Q: The target is a putative adenylate kinase from a Euryarchaeota archaeon.

Target sequence: MLVALTGTPGTGKSTVAAELARRGYTVVLLDRFAEEHKLISGFDAARGTKEVDVEALDRELRVPAKVGFLVAHYAHRLSVNLAIVLRCHPKVLADRLRARGWPDAKVRENVEAEAIDVITQEAVARLPFVYEIDTTSSTTEATATAALEILQGKVQGREPGRLDWSGEVLSWF

Starting minibinder: MKERKFRFFIRRFRKALRMLEFLEDFIQNGGLDEEQRERAERLYDLYERQVEFEIRVLEELERR

Backbone model:
């Protein structure tokens, strides 16, 4: 069973992935896999970022485990059985990204992307099983536990579409 | 299931249209400073793209 652990930057993907690995679960950091296997498809000169060839990654990736977590903001685009989308309230997300020393423009871009929750709608369009975990007030340990509960079928209150940040968007004006 | 997906996208489509209406009013009449105006215009463009995506998904679901 392959599980996409996805979400916008700052929602906690990397720290939750590390906790799941510490608990003995197989975790694949897809950006690292792509770099190691030369699957970077290009370079966005305007933004100074690398682009990943997701289709090639999907063809090459093999996870010899009963359960594997695939971790990236694009993980839901791979051949997965279900997606877990980490969410974070825009105000808290902004604080987390600023604490990492990110410049204001980069913080704004990610906060706006989370506020309109593009990843959830992409996942629901592609996959039959999509769940959300709100990381706003949750510890890394609690979030990892919630991810494992989803795999056990404990999905009440985690259905997609329950987390709506449009009220925060309205408060900006 | 397809009906569940349809309800999910219908709700989001309607919400996105309300947000576009709200943002359009703010851009035209809201007395926004330059930073607020730029933010409103970025969000308007993002919600417009979201509506286009949601329409495409809804049309695909209806054909099935």
């Amino acid at each position: 069973m392959l599980v996409a652990l996805t979400g916008t930057p700052g929602t906690g993907k990397s720290t939750v992935a590390a906790e799941l690995a510490r608990r003995g679960y197989t975790v694949v950091l897809l950006d690292r896999f792509a770099e190691e296997h030369k699957l970077i498809s290009g370079f966005d000169a305007a933004r100074g970022t690398k682009e990943v060839d997701v289709e090639a990654l999907d063809r090459e990736l093999r996870v010899p485990a009963k359960v594997g977590f695939l971790v990236a903001h694009y993980a839901h685009r791979l051949s997965v059985n279900l997606a877990i989308v980490l969410r974070c309230h825009p105000k808290v997300l902004a604080d987390r990204l600023r604490a990492r020393g990110w410049p204001d423009a980069k913080v704004r871009e990610n906060v706006e992307a989370e506020a309109i929750d593009v990843i959830t709608q992409e996942a629901v369009a592609r996959l039959p099983f999509v769940y959300e975990i709100d990381t706003t007030s949750s510890t890394t340990e609690a979030t990892a536990t919630a991810a494992l509960e989803i795999l056990q079928g404990k999905v009440q209150g985690r259905e997609p579409g329950r987390l709506d940040w449009s009220g925060e968007v309205l408060s900006w004006f | 299931m397809k009906e569940r997906k349809f309800r999910f996208f219908i709700r989001r489509f309607r919400k996105a249209l309300r947000m576009l209406e709200f943002l359009e009013d703010f851009i035209q009449n809201g007395g926004l400073d330059e930073e607020q105006r730029e933010r409103a215009e970025r969000l308007y463009d993002l919600y417009e793209r979201q509506v286009e995506f949601e329409i495409r998904v809804l049309e695909e679901l209806e054909r099935r």

A: Every structure and outcome here comes from computational prediction, and none has been measured.

Q: What does the first trial, M19Y with L43R, do?

A: Met19, in the binder's first helix, rests on the target's Ser166, Val169 and Leu170, while Leu43, in the second, meets its Glu112, Trp172 and Phe173. The mutant is predicted to bind far more weakly, so the starting design remains the reference, the best so far. Tyr19 trades the target's Val169 for Gly167, and Arg43 forms a salt bridge to Glu112 and a hydrogen bond to the Val169 backbone. Burying a charge among nonpolar groups may cost more than those bonds repay, though the bulky tyrosine could also be responsible.

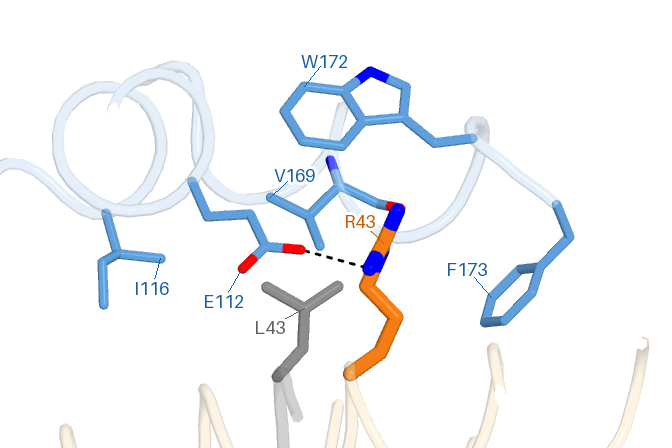
L43R beside the target's Glu112, Val169, Trp172 and Phe173, with the old side chain gray, the new one orange and target residues blue. These views use one predicted model apiece and draw its polar contacts as dashes; the text counts only contacts that most of the models share.

Q: And L43M alone, changing the same leucine by the target's Glu112, Trp172 and Phe173?

A: This design ranks higher and becomes the reference. Met43 keeps those neighbors and adds the target's Val169. A flexible, unbranched side chain probably fits this largely hydrophobic patch more closely, without bringing in a charge.

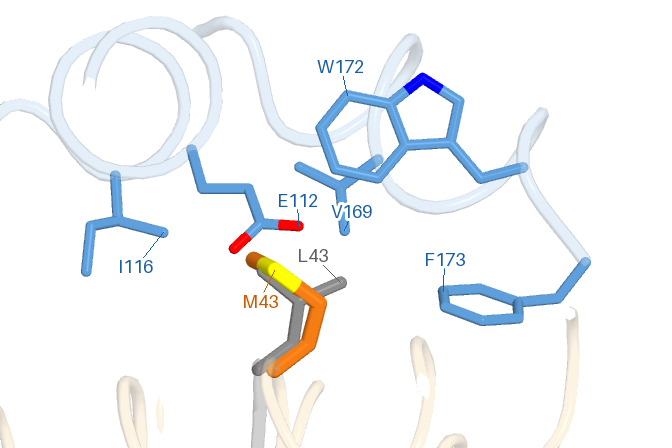
L43M among the target's Glu112, Ile116, Val169, Trp172 and Phe173.

Q: What comes of R12M with Q50M?

A: The binder's Arg12 forms a salt bridge with the target's Asp117 and touches Gln121. Gln50, on the other helix, also touches Gln121 and hydrogen-bonds to the target's Ile116 backbone. The pair is predicted to bind more tightly, and both mutations join L43M in the reference. Met12 stays against Gln121, Met50 lies across Ile116, Val118 and Gln121, and the binder's Lys15 takes over the bridge to Asp117. Added hydrophobic contact plausibly outweighs the lost hydrogen bond, but neither mutation can be credited separately.

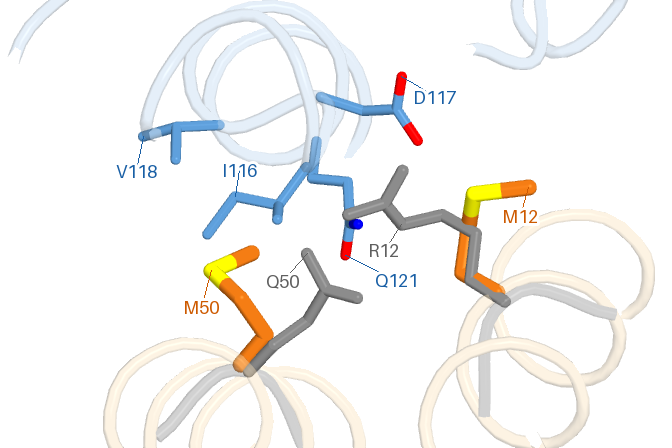
R12M and Q50M with the target's Ile116, Asp117, Val118 and Gln121.

Q: How do R42L and M43Y fare together?

A: Arg42 pairs with the target's Glu112 while lying near the like-charged Arg108, and Met43 now contacts Glu112, Val169 and Trp172. The result ranks lower and is set aside. Tyr43 additionally reaches the target's Ile116 and Phe173, but Leu42 only grazes Glu112, and the binder's Arg39 also loses its bridge to that glutamate. Lost charge pairing or crowding by the ring could explain the drop.

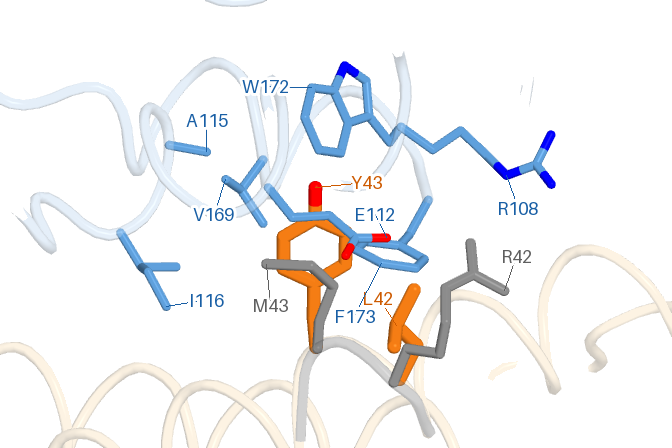
R42L and M43Y near the target's Arg108, Glu112, Ile116, Trp172 and Phe173.

Q: What about Q36K with V57Y?

A: At opposite ends of the binder's second helix, Gln36 brushes the target's Trp172 and Phe173, and Val57 touches its Ala125. The ranking is essentially unchanged, so neither mutation is kept. Lys36 is just as peripheral, and Tyr57 finds only the same alanine, suggesting little to gain from extra bulk at this edge.

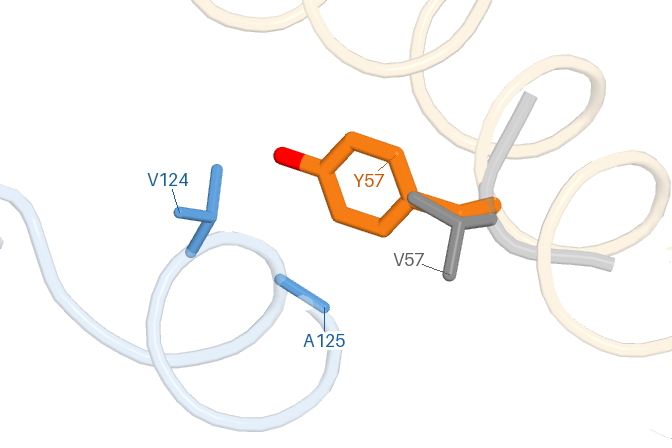
V57Y beside the target's Val124 and Ala125.

Q: R39V changes an arginine that bridges to the target's Glu112 and lies against Trp172 and Phe173. What happens?

A: Predicted binding holds about steady, and the reference keeps its arginine. Val39 retains only Phe173, which the binder's Leu32 now also touches. The bridge seems dispensable, perhaps because the binder's Arg42 still pairs with Glu112.

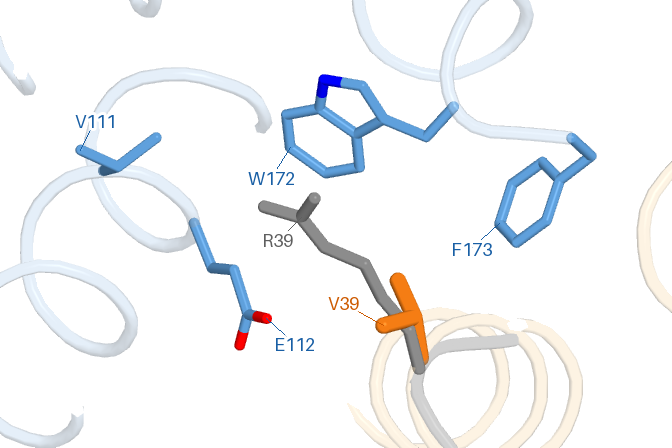
R39V with the target's Val111, Glu112, Trp172 and Phe173.

Q: Does L46H make a difference?

A: Leu46, midway along the second helix, leans on the target's Ile116. The mutant ranks level with the reference and is not adopted. His46 keeps that contact and hydrogen-bonds to the target's Glu112, but such a bond may only replace those both groups would make with water.

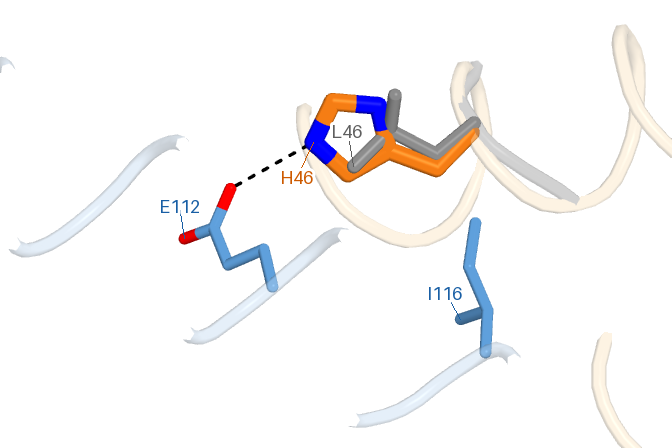
L46H next to the target's Glu112 and Ile116.

Q: What does reversing a charge with R11D do?

A: Arg11, in the first helix, just skims the target's loop at Pro160 and Gly161. There is no appreciable change in rank, and the reference stands. Asp11 has no lasting contact with the target, so this position probably contributes little.

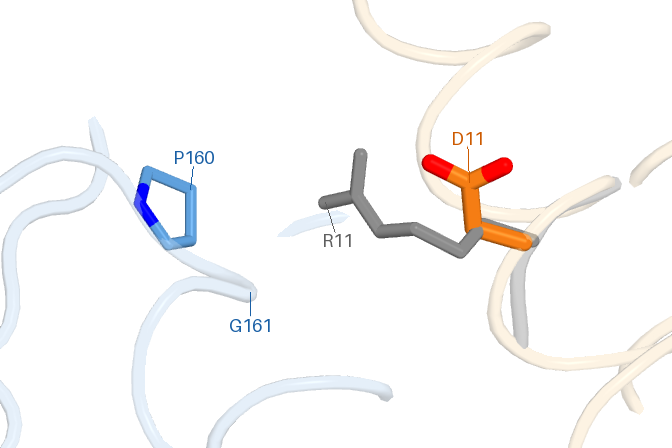
R11D near the target's Pro160 and Gly161.

Q: How does F9R with L23V turn out?

A: Both sit in the first helix, Phe9 covering the target's Gln121, Val124 and Ala125, and Leu23 meeting its Phe173. This design ranks far lower and is dropped. Arg9 holds on to Ala125 alone, Val23 hardly reaches Phe173, and the binder's Met50 loses Val118. Hydrophobic contact thins at both ends of the interface, a likely cause, although the share of each mutation is unknown.

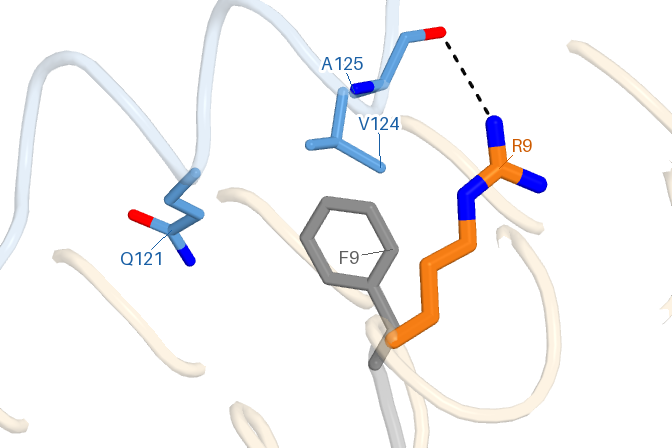
F9R against the target's Gln121, Val124 and Ala125.

Q: And L46K with R56E?

A: Leu46 touches the target's Ile116, whereas Arg56, late in the same helix, has no regular partner on the target. Binding is predicted to be much the same, and the reference stays. Lys46 still meets Ile116, touches Glu112 and forms a salt bridge to the target's Glu109, while Glu56 remains out of contact. The new charge pair may be too exposed to water to add much.

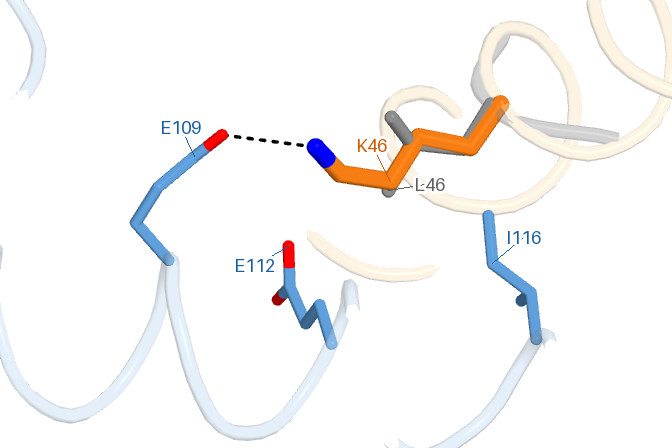
L46K with the target's Glu109, Glu112 and Ile116.

Q: What is the effect of K5M?

A: Lys5, early in the first helix, lies against the target's Val124 and hydrogen-bonds to the backbone of Val124 and Ala125. The substitution leaves the ranking about where it is and is not carried forward. Met5 keeps the Val124 contact without the hydrogen bonds, which suggests they are worth little here.

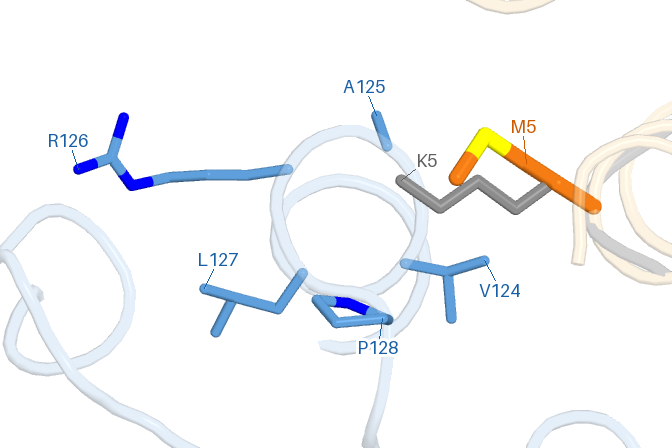
K5M beside the target's stretch from Val124 to Pro128.

Q: How does L46M do, in place of the leucine on the target's Ile116?

A: It ranks alongside the reference, which is retained. Met46 touches the target's Glu112 as well as Ile116, while the binder's Arg42 loses contact with Arg108. Histidine, lysine and methionine all keep the Ile116 contact, which may be all this position needs.

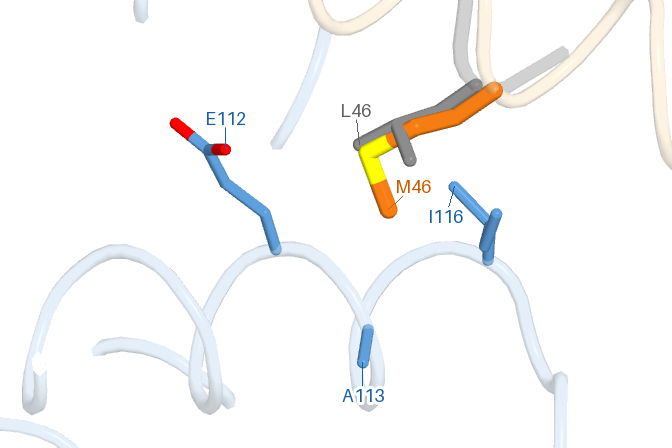
L46M near the target's Glu112, Ala113 and Ile116.

Q: What happens with F8V?

A: Phe8, in the first helix, spans the target's helical residues Thr120, Gln121 and Val124 and its loop residues Pro160 and Gly161. The mutant is predicted to bind more weakly, so the phenylalanine stays. Val8 makes only glancing contact with Val124 and Pro160. Valine is probably too short to fill the space between helix and loop, and since it is the only mutation, the loss traces to this position.

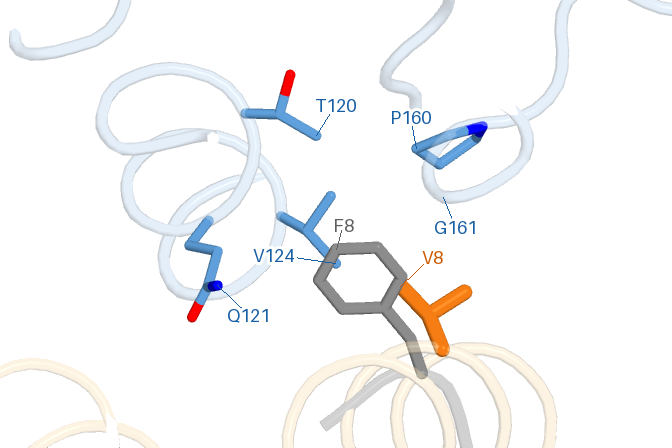
F8V among the target's Thr120, Gln121, Val124, Pro160 and Gly161.

Q: What about R11E with A40P?

A: Arg11 lies at the fringe of the target's Pro160 and Gly161, and Ala40, in the second helix, touches its Phe173. The pair ranks about the same and is not kept. Glu11 makes no stable contact, and Pro40 still meets Phe173. Proline often disrupts a helix, so this tolerance is unexpected, and the contacts do not explain it.

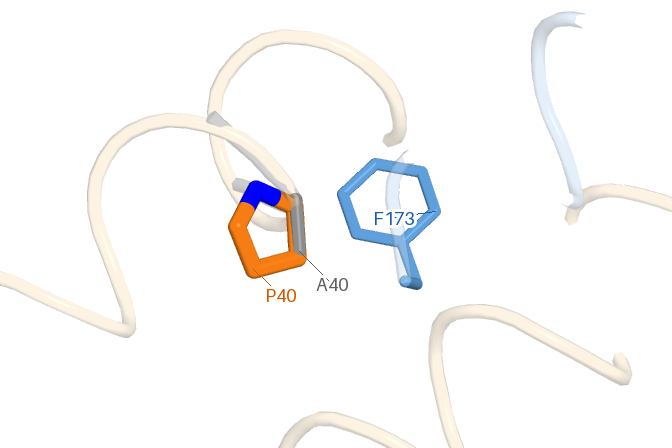
A40P beside the target's Phe173.

Q: And A40G, removing the methyl group that touches the target's Phe173?

A: Predicted binding hardly moves, and the reference is unchanged. Gly40 has little contact with Phe173, but the binder's Met43 now touches that ring, possibly making up the difference.

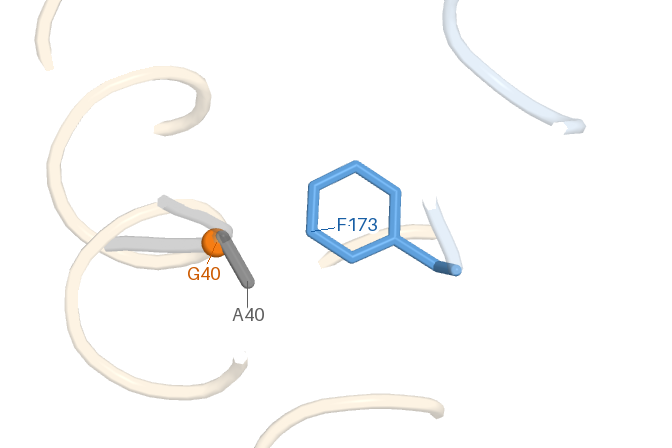
A40G next to the target's Phe173.

Q: What does F26A do?

A: Phe26, late in the first helix, rests against the target's Leu170 and Phe173. The design ranks on a par with the reference and does not replace it. Ala26 scarcely reaches Phe173, yet the binder's Phe22 and Leu32 both pick up contact with it. Neighbors seem able to cover for the missing ring.

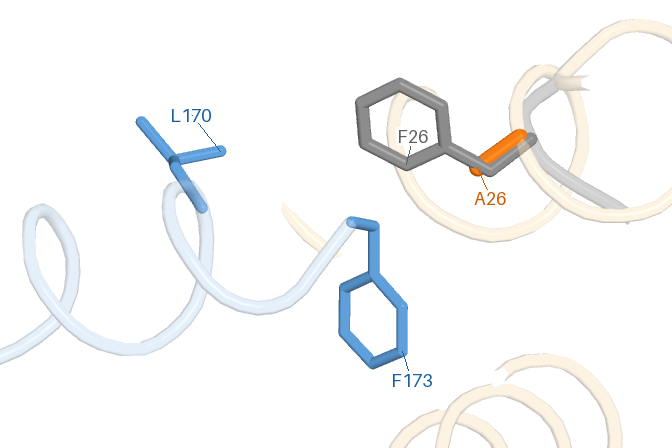
F26A with the target's Leu170 and Phe173.

Q: How does M12E fare with F26W?

A: Met12 touches the target's Gln121, and Phe26 its Leu170 and Phe173. No real difference in binding is predicted, so both stay as they are. Glu12 hydrogen-bonds to Gln121 but sits near the target's negative Asp117, effects that may cancel, while Trp26 contacts only Phe173. Methionine does not appear essential at position 12.

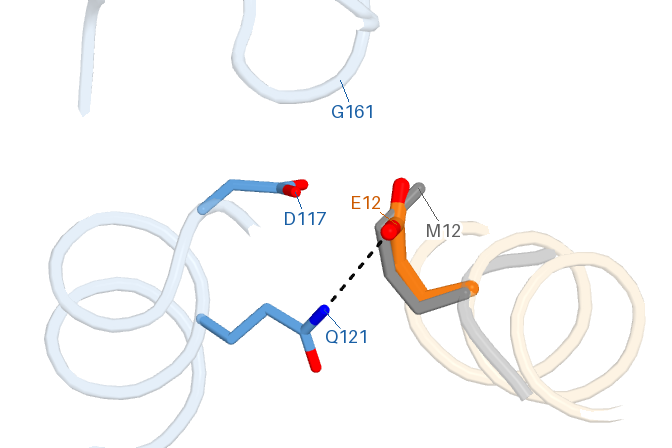
M12E near the target's Asp117, Gln121 and Gly161.

Q: What comes of M1D with F9Y?

A: Met1, at the binder's tip, touches the target's Pro128, and Phe9 lies over its Gln121, Val124 and Ala125. The ranking stays about even, and neither mutation is taken up. Asp1 loses steady contact, while Tyr9 preserves the ring's contacts and adds hydrogen bonds to the backbone of Gln121 and Ala125. Set beside the trial containing F9R, this fits a preference for an aromatic ring, though both trials include a second mutation.

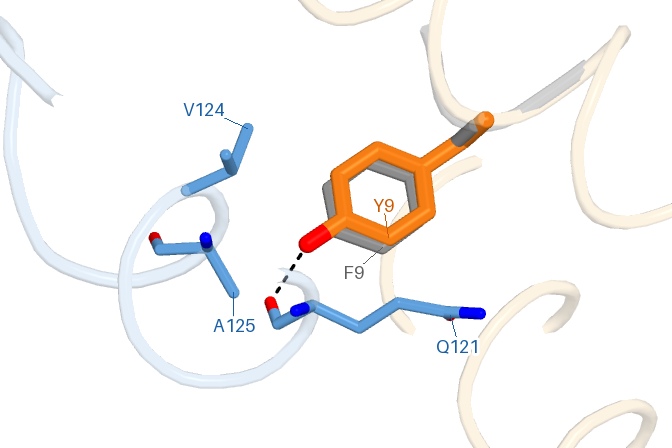
F9Y against the target's Gln121, Val124 and Ala125.

Q: And Y47W?

A: Tyr47, in the second helix, sits against the target's Ile116. Tryptophan there ranks much like the reference and is not kept. Trp47 reaches the target's Val169 as well, so there seems to be room for a larger ring but little reward.

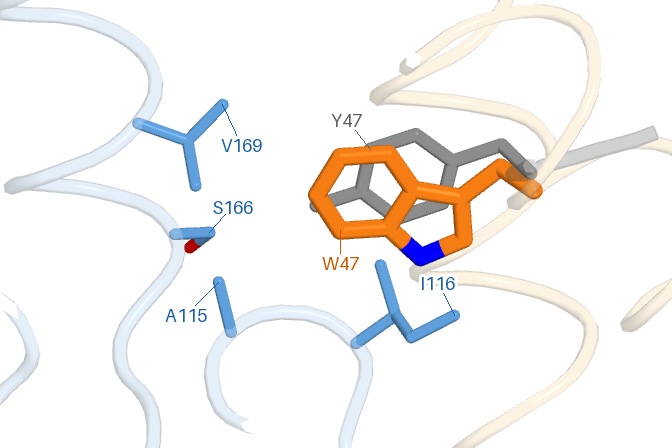
Y47W among the target's Ala115, Ile116, Ser166 and Val169.

Q: Which design is best overall?

A: The one carrying R12M, L43M and Q50M, which ranks higher than the start and has a confidently predicted interface.

Final sequence: MKERKFRFFIRMFRKALRMLEFLEDFIQNGGLDEEQRERAERMYDLYERMVEFEIRVLEELERR

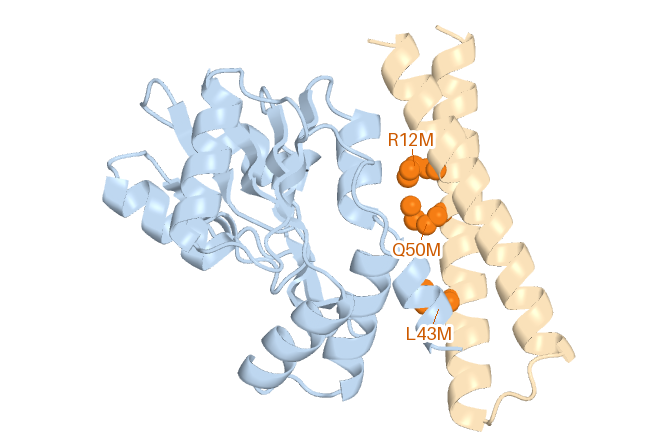
The final complex, with the target pale blue, the binder pale orange and the side chains that differ from the start as orange spheres.

Q: What does this target want from a binder?

A: The predictions favor hydrophobic side chains along both binder helices, fitted to the target's surface from Val124 to Phe173. The clearest cases are a large ring at binder position 8, between the target's Val124 and Pro160, and a flexible methionine at 43, against its Val169 and Trp172. Methionines at 12 and 50 are favored as a pair, with Met50 covering the target's Ile116 and Val118.

Paired mutations give weaker support for keeping the binder's Phe9 or a tyrosine there, Met19 and Leu23 against the target's Leu170 and Phe173 respectively, and Arg42 by its Glu112. Binder positions 5, 11, 26, 39, 40, 46 and 47 tolerate the substitutions tried, and new hydrogen bonds or salt bridges at 46 bring no predicted gain. The predictions argue against shrinking Phe8 and, less directly, against arginine at 9 or 43 and tyrosine at 19 or 43.